A nanobody against a bacterial HxlR-type protein

The target was a bacterial protein with an HxlR-type helix-turn-helix domain, a fold known for binding DNA. The site was mostly helical, with a patch of hydrophobic side chains and histidines bordered by acidic residues.

The target sequence was: MATGKKDASCPVETTLKVIGGKWKVLIIHFLLEDTKRFGELAKCLGRISPKTLAQQLRELEEDGVIAREVFAQVPPKVEYTITSLGITLSPILHAMADWGTFLEARQEKTKRTSRNSSPAD

The starting nanobody was: QVQLQESGGGLVQPGGSLRLSCAASGFRLSVYKMSWVRQAPGEGREWVSSIEPLSDITYYADSVKGRFTIARDNVKNTLYLLMDSLKSDDTAVYYCARKGFFSRDPDSWGQGTQVTVSS

Modelled complex:
């Protein structure tokens, strides 16, 4: 029976399967700081649809990176928390942010040079 | 709710030693890249030392290498800067800083603690 896991992938590909895409690293970032409710995450992320956010959170929970906790009260409170596994991603996210900051600075230099070219006809 | 509070500064003679502390609250210090930064009178801020999240990997400015040691106590949620062989050039306000993910600059700072090295 094939599980569809680890056919011939490298370890980086395993990491990308967990944190890849537009939203997952951002969700992890905000949950590294503090536990949050669904609406708080939606606000932090900006222009994400509720359907997309719910799907991202389910996938992160399934991968063991976050935990979903339901508190018995009226109305019910649902919180999302980074797990001990999820915490180990912090050095990776810092490295990604550092490299992104470097690239943004490089792109601003290129963009400024282009804007100072001769007037267009 | 994120707070950083430095302490342990003071007046010390050249060649002396001090231990600075930075008590963190509102977040787990071990999960963030943490730094010490100093500012001498009339000068800009100077990076002193950093420690990586979840590791013992540390970095030092050339001006302090071999004399200063950054350390972290995860139980007390406290960052330290152990300063030996102090010189007059080390006179500054020392700040504890947390590296965020959204800009190249730290996203949280303490209020600072004064270190004065004079005879």
């Amino acid at each position: 029976m094939a599980t569809g896991k680890k056919d011939a992938s490298c370890p980086v590909e395993t990491t990308l399967k967990v944190i890849g895409g537009k939203w997952k690293v951002l969700i992890i970032h905000f949950l590294l700081e503090d536990t949050k409710r669904f609406g708080e995450l939606a606000k932090c992320l900006g222009r994400i649809s509720p359907k997309t956010l719910a799907q991202q959170l389910r996938e992160l929970e399934e991968d063991g990176v976050i935990a979903r906790e339901v508190f018995a009260q009226v109305p019910p409170k649902v919180e999302y928390t980074i797990t001990s596994l999820g915490i180990t991603l912090s050095p990776i996210l810092h490295a990604m942010a550092d490299w992104g900051t470097f690239l943004e600075a490089r792109q601003e230099k290129t963009k400024r040079t282009s804007r100072n070219s001769s007037p267009a006809d | 709710q994120v707070q950083l509070q430095e302490s342990g500064g003071g007046l010390v003679q050249p060649g002396g030693s001090l231990r600075l502390s930075c008590a963190a609250s509102g977040f787990r210090l071990s999960v963030y890249k943490m730094s010490w930064v100093r500012q001498a009178p009339g000068e800009g801020r100077e990076w002193v030392s950093s420690i990586e999240p979840l590791s013992d990997i540390t970095y030092y400015a050339d001006s302090v290498k071999g004399r200063f040691t950054i350390a972290r106590d995860n139980v007390k949620n406290t960052l330290y800067l152990l300063m030996d062989s102090l010189k007059s050039d080390d006179t500054a306000v020392y700040y504890c800083a947390r590296k965020g993910f959204f800009s190249r600059d730290p996203d949280s700072w303490g209020q600072g603690t004064q270190v004065t090295v004079s005879s």

All structures and outcomes here were computed, and none was confirmed by experiment. Numbering is sequential along each chain, with no antibody scheme. Every variant was made from the baseline, meaning the best design so far, and compared with it.

We begin in the binder's third loop, CDR3, with lysine 99 to threonine. The lysine formed a salt bridge with target Asp98. This variant ranked worse and could not be placed on the target with confidence. A short, neutral threonine cannot replace that charge pair, which was probably helping to anchor the starting design.

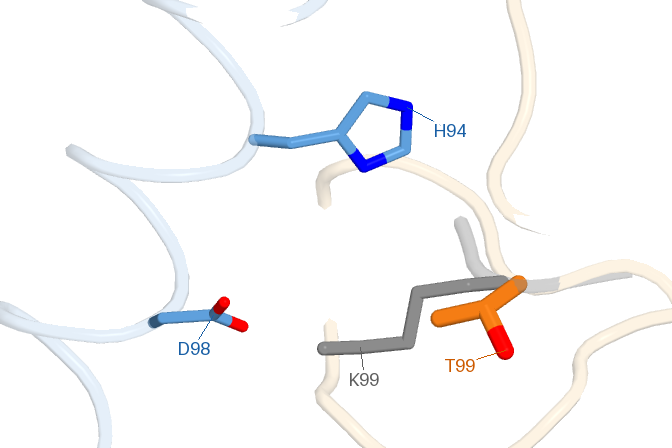
Lysine 99 to threonine, with the old side chain in gray, the new one in orange, and target His94 and Asp98 in blue. The close-ups each come from a single predicted structure, whose polar contacts are dashed; the text goes by what most predictions agree on, which may be fewer bonds.

In CDR1, arginine 28 to valine came with valine 31 to leucine. Arg28 only grazed target Ile82 and Ile87, while Val31 rested against target Leu32 and Ile87 and made a backbone hydrogen bond to Ser90. Computed binding went down, and no reliable complex emerged. Leucine may have been too large for the valine's space, though either substitution could have been responsible.

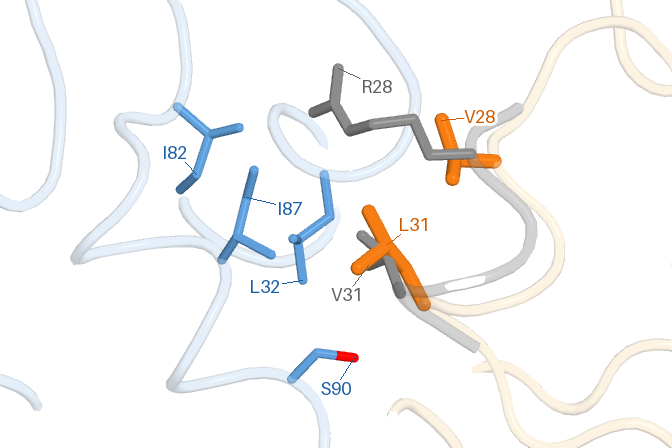
Valine 31 to leucine and arginine 28 to valine, with target Leu32, Ile82, Ile87 and Ser90.

Arginine 28 to phenylalanine changed the same peripheral position, this time alongside arginine 104 to leucine in CDR3, where the arginine lay against target Thr101. The pair was computed to be unfavorable. The binding geometry was uncertain, so contacts could not explain the result, but removing positive charges may have weakened attraction to this acidic site.

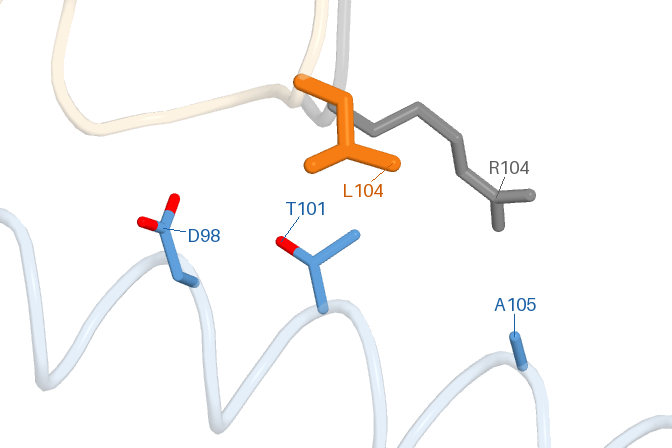
Arginine 104 to leucine, with target Asp98, Thr101 and Ala105.

Next came arginine 28 to threonine with lysine 33 to proline, both in CDR1. Like Arg28, Lys33 made only glancing contact, in its case with target His94 and Asp98. The variant ranked about the same, and the baseline stayed. Thr28 found no lasting partner, while Pro33 leaned on target His94. Either the original side chains contributed little, or a gain offset a loss.

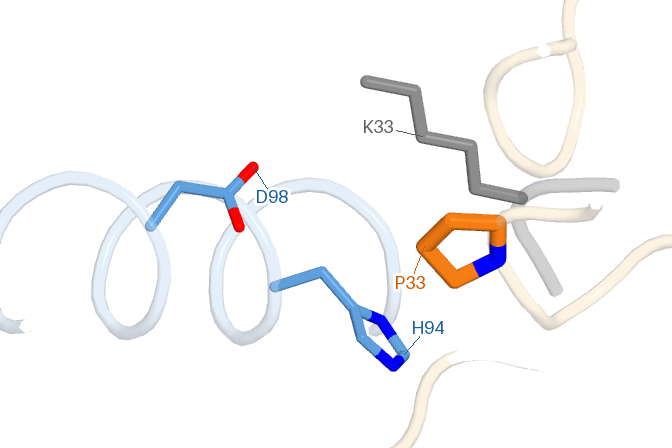
Lysine 33 to proline, with target His94 and Asp98.

Lysine 33 to tyrosine was then combined with phenylalanine 101 to arginine. That CDR3 phenylalanine sat among target His29, Leu32, Leu93 and His94. This design was predicted to bind worse and had no dependable placement. Burying a charge beside leucines is usually costly, which made the arginine a likely cause, although the tyrosine could have contributed.

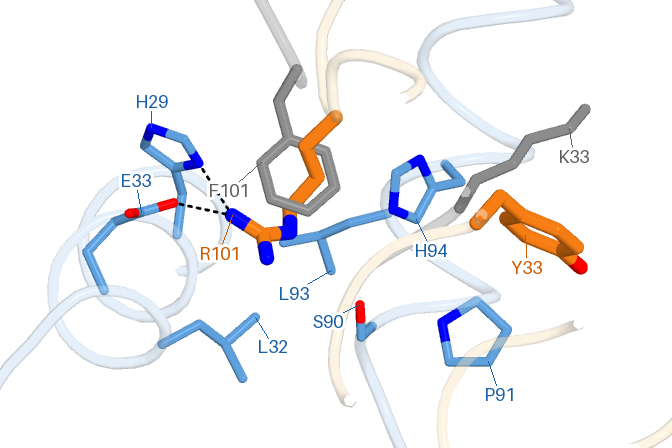
Phenylalanine 101 to arginine and lysine 33 to tyrosine, with target residues including His29, Leu32, Leu93 and His94.

Another variant joined lysine 33 to asparagine with leucine 54 to alanine. Leu54, in CDR2, covered target Ile87, Thr88 and Pro91. The combination ranked worse, and its position on the target was unresolved. Alanine was plausibly too small to cover that largely nonpolar patch, but its effect could not be separated from the asparagine's.

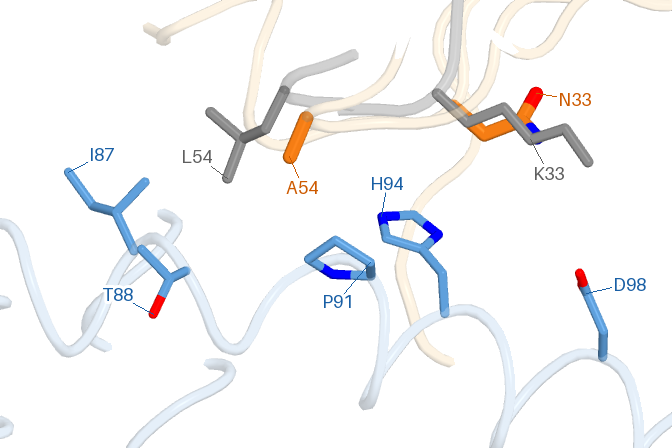
Leucine 54 to alanine and lysine 33 to asparagine, with target Ile87, Thr88, Pro91, His94 and Asp98.

Now consider lysine 33 to arginine alone, at the position that had just brushed target His94 and Asp98. This variant was predicted to bind far better and became the baseline. Arg33 lay against His94 and formed a salt bridge with Asp98, probably because its longer reach and broad guanidinium group could serve both at once.

The binder's CDR3 contacts shifted too. Lys99 gave up its own bridge to target Asp98, Phe101 gained target Val25 and Ile28, and Arg104 left target Thr101 for a salt bridge with Glu104. Some of the benefit may have come from this resettling of the loop.

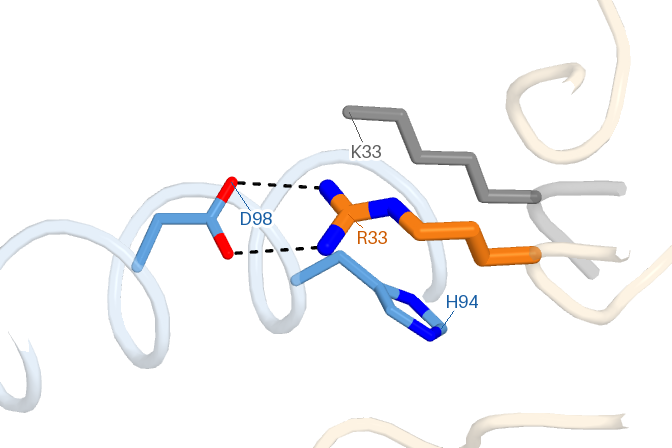
Lysine 33 to arginine, with target His94 and Asp98.

Phenylalanine 102 to isoleucine replaced a CDR3 ring that touched target Leu26 and His29. Computed binding went up, and the substitution was carried forward. Isoleucine kept both partners, while target Leu32 exchanged its contact with binder Phe101 for one with binder Tyr32. The compact, branched side chain may have fitted more easily, though such similar contacts did not settle the reason.

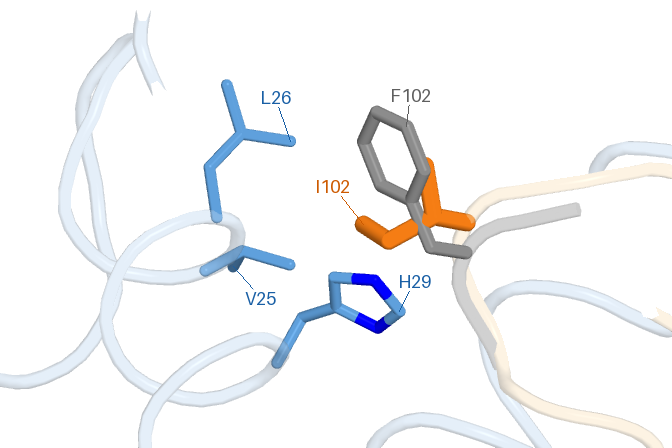
Phenylalanine 102 to isoleucine, with target Val25, Leu26 and His29.

On that baseline, arginine 33 to threonine was paired with lysine 99 to leucine. Arg33 held target His94 and Asp98, and Lys99 made a backbone hydrogen bond to His94. The variant ranked far worse. Leu99 preserved the backbone bond, but Thr33 scarcely reached His94 and made no salt bridge. Binder Val31, Tyr32 and Pro53 each lost a contact as well. Leaving Asp98 without either positive partner was the likely problem.

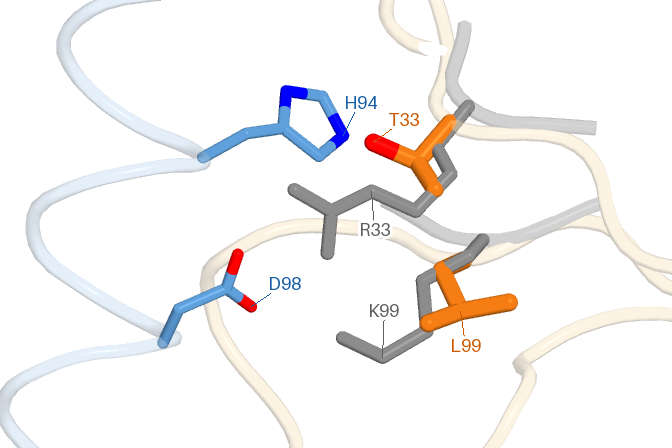
Arginine 33 to threonine and lysine 99 to leucine, with target His94 and Asp98.

Phenylalanine 101 to leucine changed the residue now surrounded by target Val25, Ile28, His29, Leu93 and His94. Computed binding fell sharply. Leucine retained His29, Leu93 and His94 but missed Val25 and Ile28, and binder Pro53 came away from His94. Hydrophobic character alone was apparently insufficient, and the pocket seemed to need the size and flat shape of the ring.

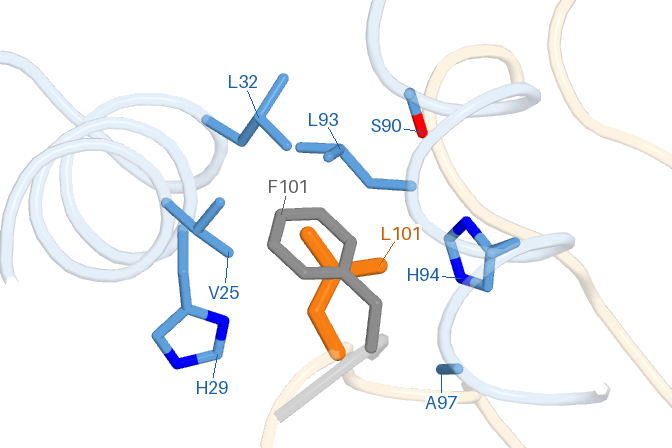
Phenylalanine 101 to leucine, with target residues including Val25, His29, Leu93 and His94.

Back in CDR1 came tyrosine 32 to isoleucine. The tyrosine rested on target Leu32 and hydrogen-bonded to the backbone of Glu33. This substitution was computed to be unfavorable. Ile32 contacted target His94 instead, binder Pro53 lost that histidine, and binder Phe101 returned to Leu32. Isoleucine has neither tyrosine's reach nor its hydroxyl, so the missing hydrogen bond probably mattered.

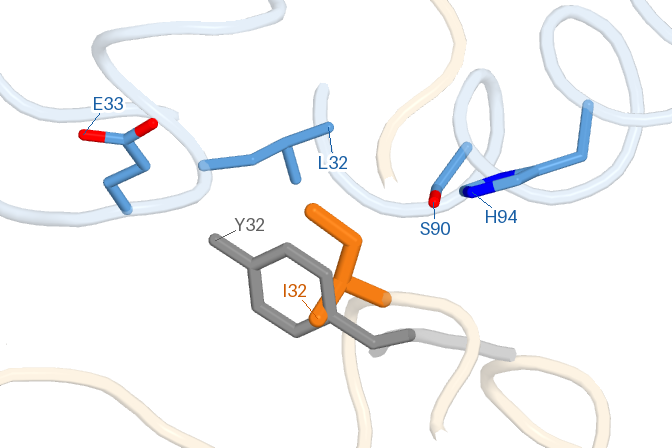
Tyrosine 32 to isoleucine, with target Leu32, Glu33, Ser90 and His94.

At the start of CDR3, arginine 98 to asparagine accompanied lysine 99 to histidine. Arg98 formed a salt bridge with target Glu33, and Lys99 had its backbone bond to target His94. The result was predicted to bind far worse. His99 kept that bond, whereas Asn98 had no stable contact, and binder Tyr32 slipped off target Leu32. The lost salt bridge was the simplest explanation, though it was not tested alone.

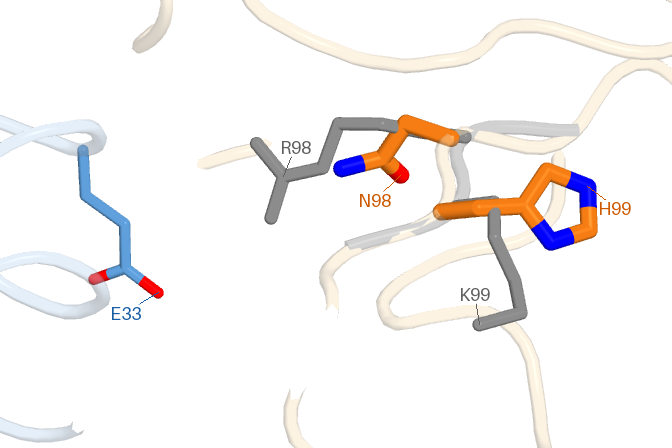
Lysine 99 to histidine and arginine 98 to asparagine, with target Glu33.

In CDR2, leucine 54 to asparagine exchanged a side chain lying on target Ile87 and Pro91 for a polar one of similar size. It ranked worse. Asn54 only skimmed target Ile87 and Thr88, and binder Tyr32 and Pro53 each lost a contact. Together with the earlier alanine variant, this suggested that the patch preferred a substantial nonpolar partner.

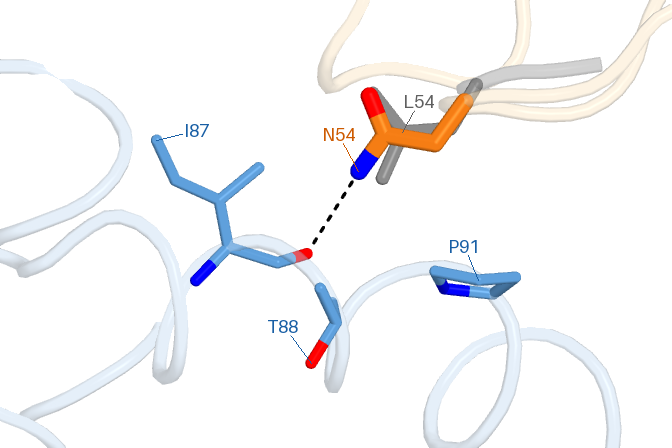
Leucine 54 to asparagine, with target Ile87, Thr88 and Pro91.

Lysine 99 to histidine appeared again, now with glycine 100 to threonine. Lys99 bonded to target His94 through the backbone, and Gly100 hardly touched that residue. The pair was computed to be favorable, and both entered the baseline. His99 kept only a faint contact with His94, while Thr100 settled against target His29. Threonine may have added packing and steadied the loop, but neither substitution could take sole credit. With Arg33 serving target Asp98, the lysine seemed dispensable.

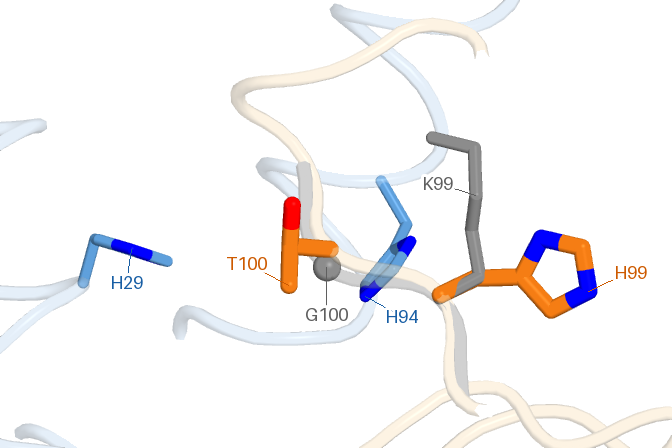
Glycine 100 to threonine and lysine 99 to histidine, with target His29 and His94.

Isoleucine 102 to valine took one carbon from the side chain touching target Leu26 and His29. Computed binding was essentially unchanged, and isoleucine stayed. Valine held His29 but no longer reached Leu26, suggesting that the Leu26 contact was worth little.

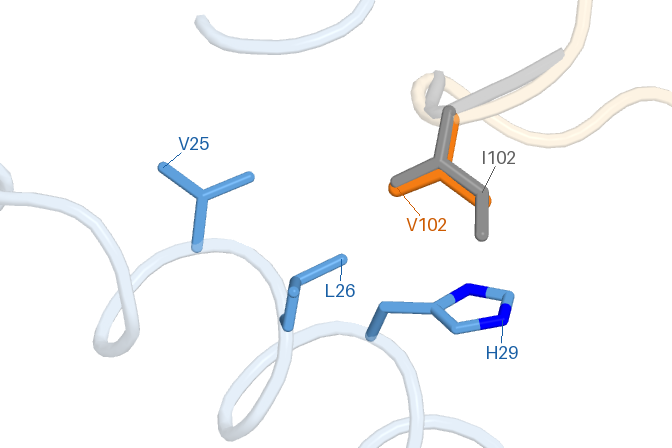
Isoleucine 102 to valine, with target Val25, Leu26 and His29.

Glycine 26 to lysine put a positive charge at a CDR1 position that lightly touched target Glu33. The variant ranked about level with the baseline and was not kept. The lysine made the same marginal contact without forming a salt bridge, and binder Tyr32 lost its packing against target Leu32. Merely being near an acid was apparently not enough.

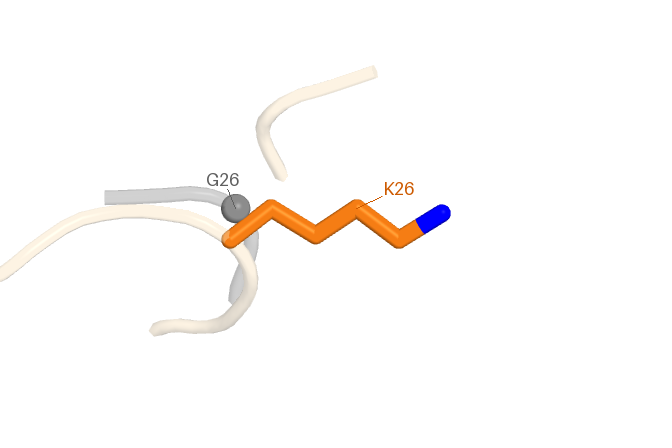
Glycine 26 to lysine, with no target residue close enough to be drawn.

Arginine 33 to threonine was also tried with isoleucine 102 to methionine. The arginine engaged target His94 and Asp98, and the isoleucine met target Leu26 and His29. Computed binding dropped, so the baseline stood. Methionine preserved the isoleucine's contacts, but Thr33 lost the salt bridge and most of its hold on His94. Binder Val2 and Val31 also lost packing, although His99 gained a backbone bond to target His94. As in the other Thr33 variant, the missing arginine was the probable cause.

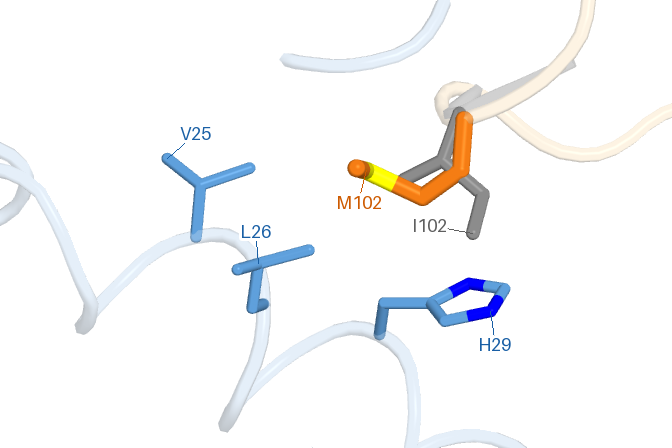
Isoleucine 102 to methionine, with target Val25, Leu26 and His29.

The best design overall carried lysine 33 to arginine, lysine 99 to histidine, glycine 100 to threonine and phenylalanine 102 to isoleucine. It was predicted to bind far better than the start, with a confidently modelled interface.

Its sequence was: QVQLQESGGGLVQPGGSLRLSCAASGFRLSVYRMSWVRQAPGEGREWVSSIEPLSDITYYADSVKGRFTIARDNVKNTLYLLMDSLKSDDTAVYYCARHTFISRDPDSWGQGTQVTVSS

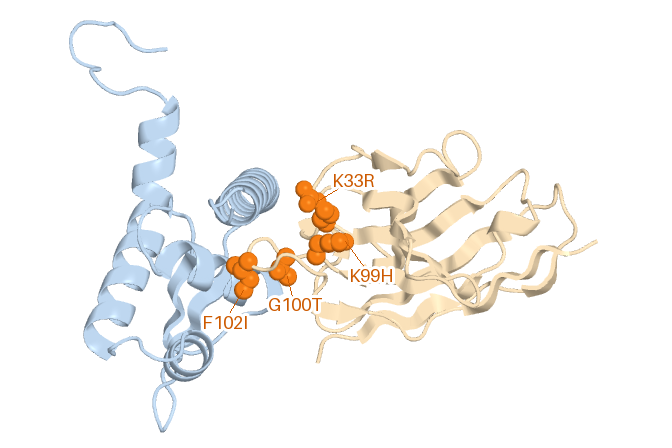
The whole final complex, with the target in pale blue, the binder in pale orange, and side chains that differ from the start as orange spheres.

So what did this target want from a binder? The predictions favored a large aromatic ring at binder position 101, reaching target Val25 and Ile28 from among His29, Leu32, Leu93 and His94. Around it they favored arginines that could reach the target's acids: Arg33 to Asp98, Arg98 to Glu33 and Arg104 to Glu104. The evidence was clearest for Arg33, since the others were changed only in pairs.

The favored binder also had isoleucine or valine at 102 and the His99 and Thr100 pair, with positions 100 and 102 meeting target His29. Its Val31 and Leu54 covered the nonpolar surface around target Ile87, and its Tyr32 combined packing with a hydrogen bond. Binder positions 26 and 28 appeared to contribute little. The predictions argued against shrinking or charging position 101, making 54 small or polar, exchanging Tyr32 for isoleucine, and leaving target Asp98 or Glu33 without a positive partner.